# Reworking a nanobody's grip on a bacterial esterase

The target is a bacterial esterase. Both chains are numbered sequentially from the first residue shown.

Target sequence: MTAYHHLVQYYETDRMGITHHSNYIRWMEEARVHFLAEIGWPYDKLEEAGIISPVTAVHCIYLATSTFADTISISVEVEKVKAARLTLSYQMINQKGKTVCQAQSEHSFLTLENRFVNLKKNFPDFYDKLAALSQ

Starting nanobody sequence: EVQLAESGGGLVEPGGSLRLSCAASGRITSDDVLGWGRQAPGKQRELVATINGNGFSGYVDSVKGRFTISRDNAKNTVYLQMNSLKPEDTAVYYCNASEETSHGNEPTSWGQGTQVTVSS

This is the structural model for those sequences.
């Protein structure tokens, strides 16, 4: 899978030139969108199939700062997939190869009527794709 | 006001293991982020590992896969299991406690340090 690249914008930094911590969560979403599209299951395809995937938790460990004009490469991995839950991990590396953030997101799956989905049973092609990428 | 006390440092051969402990006192809450830093001779202090109140942890590249941070909430204690030690791991290891800031986590407290020496 290819890494997503984010160029840090001036508006993402504070007066001291340091990226506000909340922006890493936004970058997680950007990278997740890229990842799902690359594996052939973009969010609009999932919605056409009748499922949505809310984020139920986000965790970030901030290991180094970033600043305006840094290029952040973000790798997404399937850490764990279960019948109704998905855990993704993220590694965010600056242009010098230094890890600035390690993160994780947890997801559930619902129908458009907000009922829980068993991904393995009801959407086995998507489940199998995620399971094949799981380490 | 949080006081941090490290223990478990020592002399170890390359490839060996050590387990560091850090006992916290004072006002540590589940919102506090705990971690370890180290300072090698002639170098600036660097982060090593961080663990949040939910148990999610992160590691700098040089120790990932070899070191494991863990937390015992009942004892207000954080641990660093260090395996496959290398001479470049030689440093004074400091426990820290951080609070969330706009920049992420910022250490508000550090311990006095415990020496780890890796040599044959």

Every structure and every verdict below is a structure prediction model's opinion of the interface; nothing here was measured in a lab.

## F56Y

Under F56Y, predicted binding to the target is far worse. F56 sits in CDR2 of the nanobody, where its ring packs against the target's H59, C60, I61, Q102, A103 and Q104. With tyrosine there, the model no longer settles on a confident placement, so there are no new contacts to read. The two side chains differ by one hydroxyl, so the likely problem is the added polarity at a spot that suits a purely hydrophobic group. The starting design remains the working design.

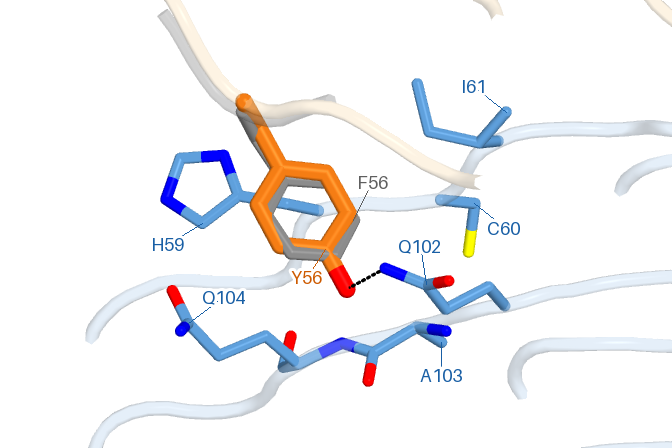
F56Y in close-up, with the old side chain in gray, the new one in orange and target residues H59, C60, I61, Q102, A103 and Q104 in blue. Each close-up shows one of several predicted models, with close polar atoms joined by dashes; the discussion ignores those that don't recur across predictions.

## N105I

Computed for N105I: much weaker binding to the target. N105 lies in CDR3 and has only a marginal contact with the target's Y62. Isoleucine swaps a polar amide for a greasy branched chain, and the confident pose disappears. A contact this slight doesn't explain so large a predicted loss, and the cause may lie in the loop itself. N105 stays.

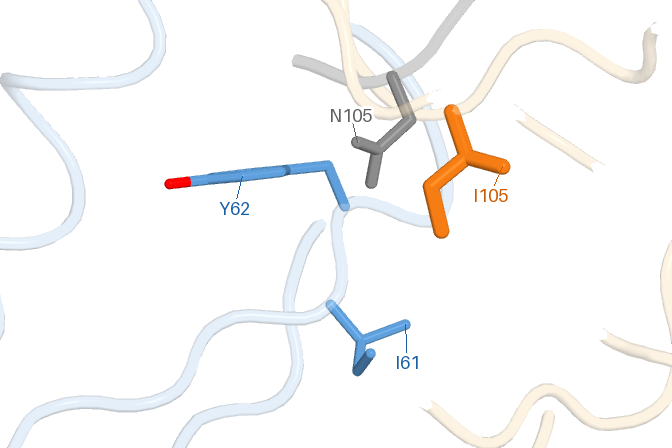
N105I in close-up, with target residues I61 and Y62.

## F56Q

What F56Q does, basically, is sharply reduce predicted binding. This candidate returns to the CDR2 phenylalanine that covers H59, I61 and A103 and reaches C60, Q102 and Q104. Glutamine is flexible and polar, and again the model finds no placement it trusts. The likely reason is the loss of hydrophobic surface, which an amide can't replace. F56 is kept.

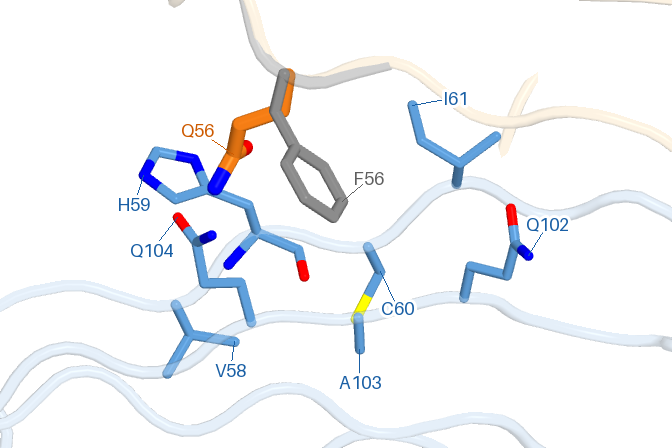
F56Q laid onto the earlier design's pose, with target residues V58, H59, C60, I61, Q102, A103 and Q104.

## S57T and S98M

S57T and S98M together are predicted to weaken binding to the target, though less drastically than the candidates so far. S57, in CDR2, only grazes the target's I61, and S98, in CDR3, has no lasting contact with the target. Both replacements are bulkier, and neither has a confidently placed contact in the new model. The contacts don't explain the drop, and since the mutations were made together, neither can be singled out. Both serines stay.

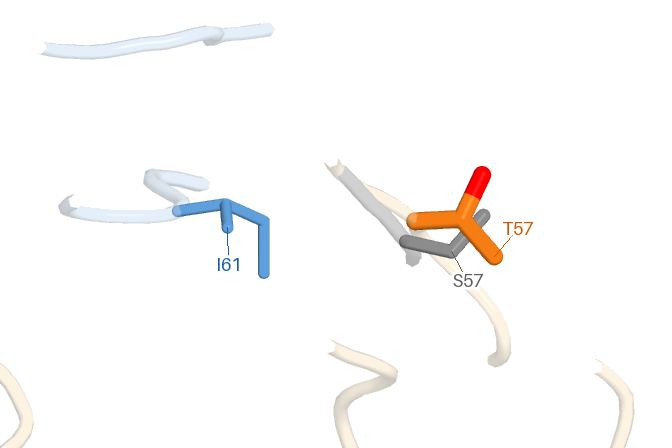
S57T in close-up, with target residue I61.

## Y59S

For the Y59S variant, the interface with the target is predicted to bind better. Y59 is at the end of CDR2, and its link to the target is a hydrogen bond from its own backbone to Q102. Serine keeps that bond. Elsewhere, the binder's K64 gains a hydrogen bond to the target's T99. Because the backbone makes the Q102 contact, the large tyrosine side chain was probably not needed for it. Y59S is carried forward, and the working design now has S59.

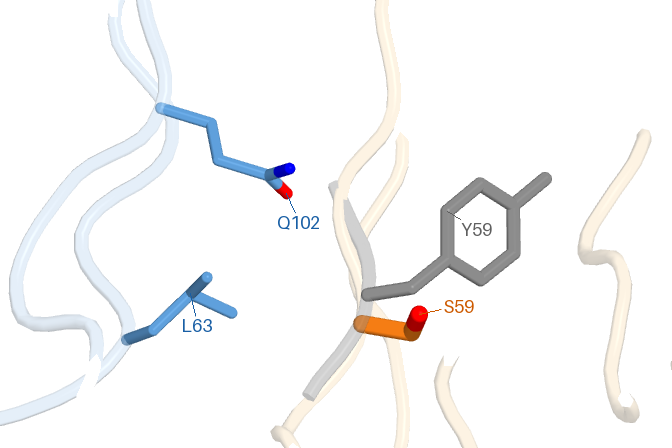
Y59S in close-up, with target residues L63 and Q102.

## S102N

Under S102N, predicted binding to the target is about the same. S102 is in CDR3, where its backbone pairs with the backbone of the target's H21. Asparagine keeps that pairing, and its longer polar side chain adds a hydrogen bond to H20 and packs against it. The binder's N54 also gains a hydrogen bond to H59. The modelled contacts look richer, yet the verdict hardly moves, a reminder that extra contacts need not mean a stronger predicted interface. The working design keeps S102.

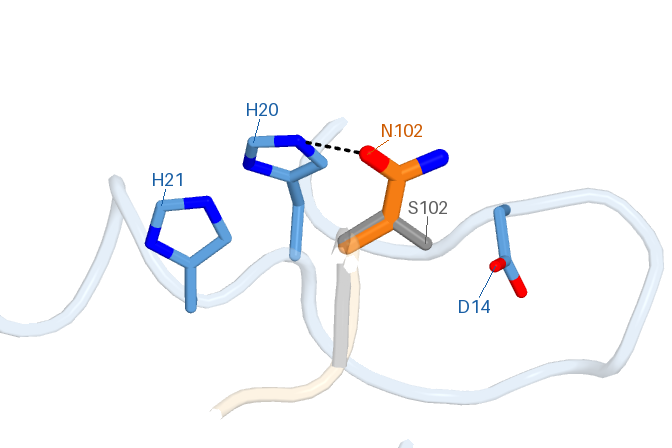
S102N in close-up, with target residues D14, H20 and H21.

## S102R

Computed for S102R: roughly unaltered binding to the target. The backbone pairing with H21 survives here too, and the long arginine lies against H20. Nearby, the binder's H103 now also packs against M16, while K64 loses its hydrogen bond to T99. Those changes may offset each other. The position seems to tolerate side chains of quite different size and charge, perhaps because its steadiest contact runs through the backbone. S102 stays for now.

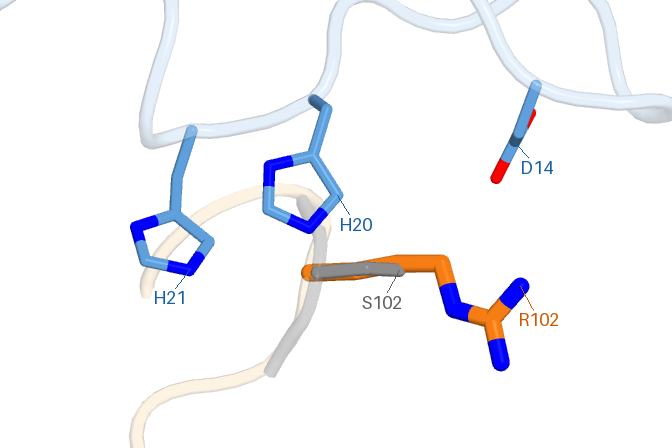
S102R in close-up, with target residues D14, H20 and H21.

## N105G

What N105G does, basically, is greatly reduce predicted binding. N105 still has only its faint contact with the target's Y62, and glycine takes the side chain away altogether. The confident pose goes with it. Glycine also makes a loop more flexible, which could unsettle CDR3, but the contacts alone don't account for the size of the loss. N105 is retained.

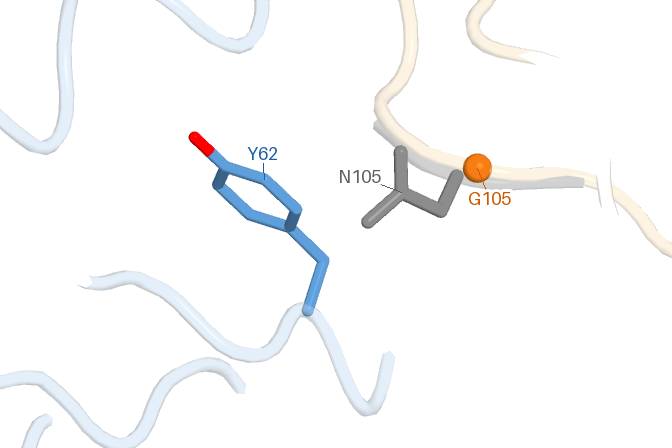
N105G in close-up, with target residue Y62.

## T50R and S102N

T50R and S102N together are predicted to strengthen binding to the target. T50, in CDR2, packs against I61. Arginine keeps that contact and extends a side-chain hydrogen bond to the backbone of Y62. In CDR3, N102 bonds to and packs against H20 while holding the backbone pairing with H21, and H103 now reaches M16. S102N alone left the prediction about level on this same working design, so the gain seems to need T50R, whether by itself or in partnership with N102. T50R was not tried alone. Both mutations are carried forward.

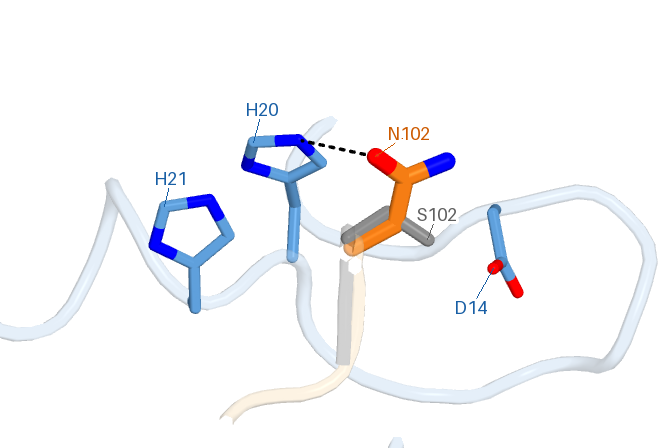
S102N in close-up, as modelled alongside T50R, with target residues D14, H20 and H21.

## R50W and N102F

For the variant with R50W and N102F, the interface with the target is predicted to bind far worse. R50 had been packing against I61 and bonding to the backbone of Y62; N102 had been holding H20 and pairing with H21. Both polar side chains give way to large aromatic ones, and no trustworthy pose remains. Tryptophan can't carry arginine's charge, and phenylalanine's side chain can't form asparagine's hydrogen bonds, so lost polar contacts are a plausible cause. The pair can't be separated. R50 and N102 stay.

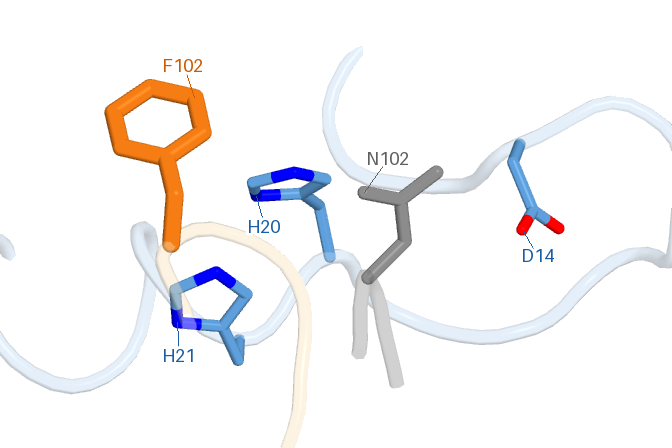
N102F laid onto the earlier design's pose, with target residues D14, H20 and H21.

## G58S

Under G58S, predicted binding to the target is far worse. G58 is a CDR2 glycine that skims past the target's I61, L63 and Q102. Serine is one of the smallest possible additions, yet the model loses its confident placement. Perhaps there is little room for any side chain here, or the loop relies on glycine's freedom; the contacts can't tell these apart. G58 is kept.

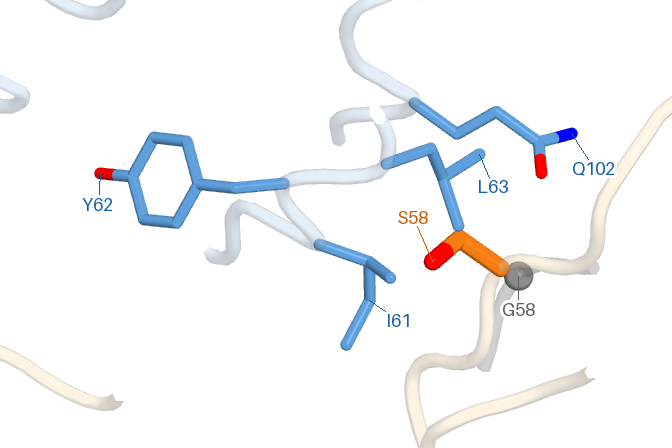
G58S laid onto the earlier design's pose, with target residues I61, Y62, L63 and Q102.

## F56S and G58Y

Computed for F56S with G58Y: far weaker binding to the target. The pair removes the CDR2 ring that packs against H59, I61, Q102, A103 and Q104, and puts a bulky ring two residues along, where glycine had only skimmed the surface. No confident pose results. Shifting the aromatic group along the loop evidently doesn't substitute for F56 in the model, though the share of blame between the two mutations is unknown. Neither is adopted.

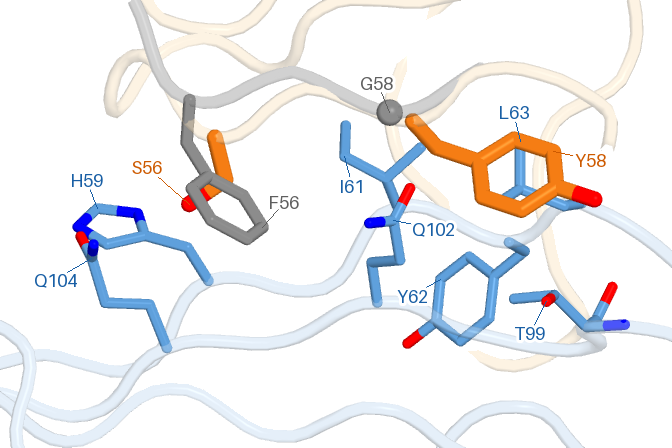
F56S and G58Y laid onto the earlier design's pose, with target residues H59, I61, Y62, L63, T99, Q102 and Q104.

## E100L

What E100L does, basically, is boost predicted binding. E100, in CDR3, hydrogen-bonds to the target's H21 and packs against it. Leucine gives up the bond and the charge but still packs against H21, and now against Y62 as well. N105 benefits too: its side chain bonds to the backbone of Y62 and its contact with that residue becomes firm. A hydrophobic side chain probably suits the aromatic face of Y62 better than a charged one. E100L is carried forward.

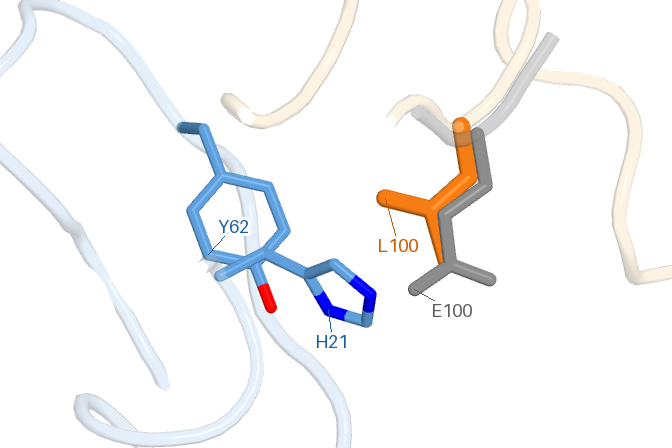
E100L in close-up, with target residues H21 and Y62.

## H103F

H103F is predicted to weaken binding to the target severely. In CDR3, H103 hydrogen-bonds to D14 and packs against D14, M16 and I18. Phenylalanine is still aromatic, but its side chain can't hydrogen-bond, and the model loses its confident pose. The likely cost is an acidic D14 left without its polar partner. H103 stays.

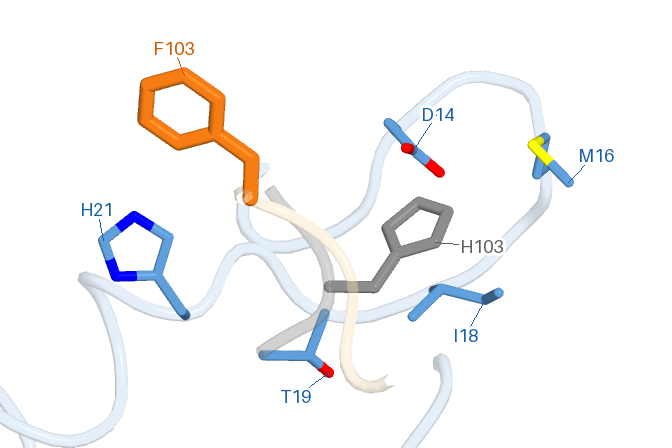
H103F laid onto the earlier design's pose, with target residues D14, M16, I18, T19 and H21.

## F56Y and N105Y

For the variant with F56Y and N105Y, the interface with the target is predicted to bind worse. This time there is a pose to examine. Y56 keeps the packing of F56 and adds hydrogen bonds to Q102 and to the backbone of A103. Y105 still packs against Y62 but bonds to the backbone of C60 instead of Y62. Meanwhile R50 no longer packs against I61, and S59 loses its backbone bond to Q102. The new bonds apparently don't repay those losses, and the two mutations can't be judged separately. F56 and N105 stay.

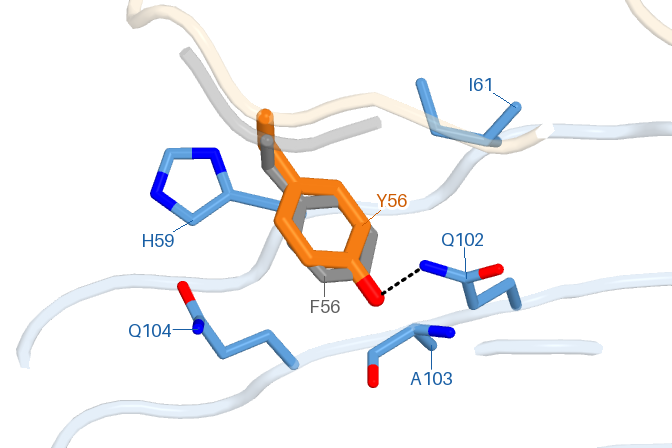
F56Y in close-up, as modelled alongside N105Y, with target residues H59, I61, Q102, A103 and Q104.

## L100G

Under L100G, predicted binding to the target is far worse. L100 had packed against H21 and Y62; glycine, with no side chain, makes no lasting contact. The damage spreads to N102, which loses its bond to H20, its packing there and its backbone pairing with H21. Leucine's hydrophobic bulk probably helps hold this stretch of CDR3 against the target. L100 is kept.

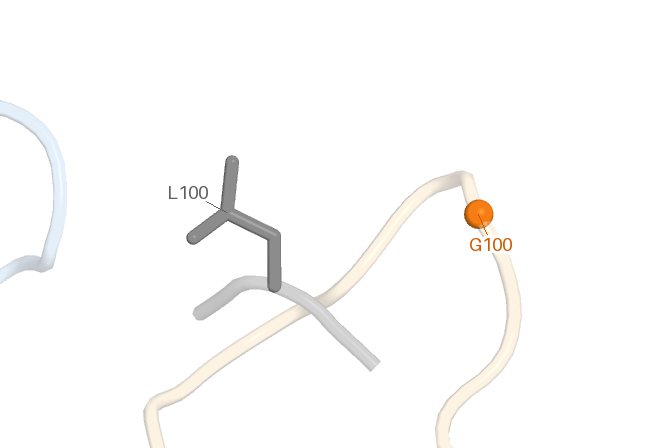
L100G, with the old binder laid onto the new pose and no target residue close enough to be drawn.

## F56L

Computed for F56L: about the same binding to the target. Leucine packs against the residues F56 touched, and C60 besides. V33 and N52 of the binder now pack against I61, and N54 bonds to H59, while N52 loses its bond to H59 and S59 its backbone bond to Q102. Leucine is hydrophobic but not aromatic, so greasy bulk probably matters more here than a ring. With no clear predicted gain, F56 stays.

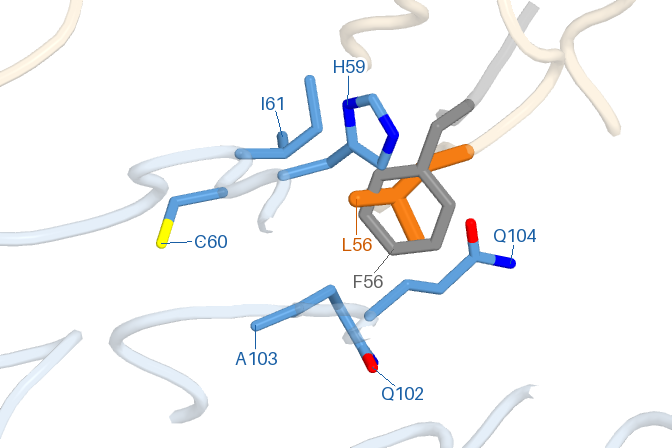
F56L in close-up, with target residues H59, C60, I61, Q102, A103 and Q104.

## The final design

The last working design is the overall best: the starting nanobody plus T50R, Y59S, E100L and S102N. It is predicted to bind far better than the start, through a confidently modelled interface.

Final nanobody sequence: EVQLAESGGGLVEPGGSLRLSCAASGRITSDDVLGWGRQAPGKQRELVARINGNGFSGSVDSVKGRFTISRDNAKNTVYLQMNSLKPEDTAVYYCNASELTNHGNEPTSWGQGTQVTVSS

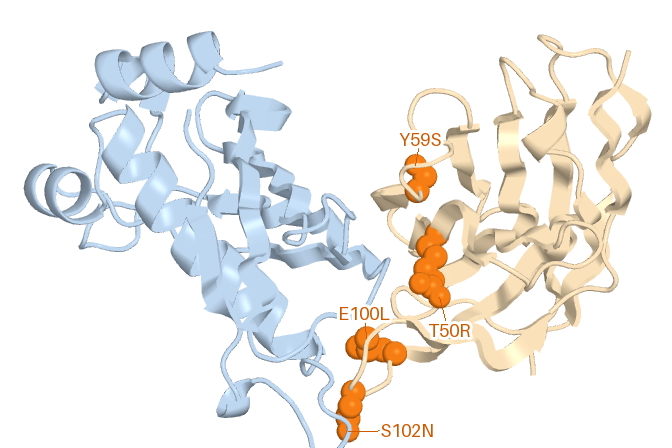
The whole final complex, with the target in pale blue, the binder in pale orange and the side chains that differ from the start as orange spheres.

## What this target wants from a binder

The predictions favor a hydrophobic anchor at position 56 of CDR2, set against the target's H59, I61 and A103. Phenylalanine and leucine serve about equally; tyrosine and glutamine alone fare far worse, and serine fails alongside G58Y. Keep glycine at 58, since even serine is heavily penalized. At 59 a small serine is enough, because the backbone makes the bond to Q102. Arginine at 50 looks useful for reaching the backbone of Y62, though it was tested only together with N102.

In CDR3, the predictions favor leucine at 100, against H21 and Y62; glutamate is workable but weaker, and glycine is poor. Histidine at 103 suits the acidic D14, and losing its hydrogen-bonding ability appears costly. Asparagine at 105 is best left alone: isoleucine and glycine both fare far worse, for reasons the contacts only partly suggest. Position 102 is more forgiving, with serine, asparagine and arginine nearly level when changed singly. Phenylalanine there failed, but only in company with R50W.

In the framework, D61 and K64 bond to T99 in the final model. Neither was varied, so their importance is untested. Overall, the predictions favor greasy side chains against H59, I61, H21 and Y62, polar ones facing D14, H20 and the exposed backbone of Y62, and caution about adding bulk or polarity where CDR2 already fits closely.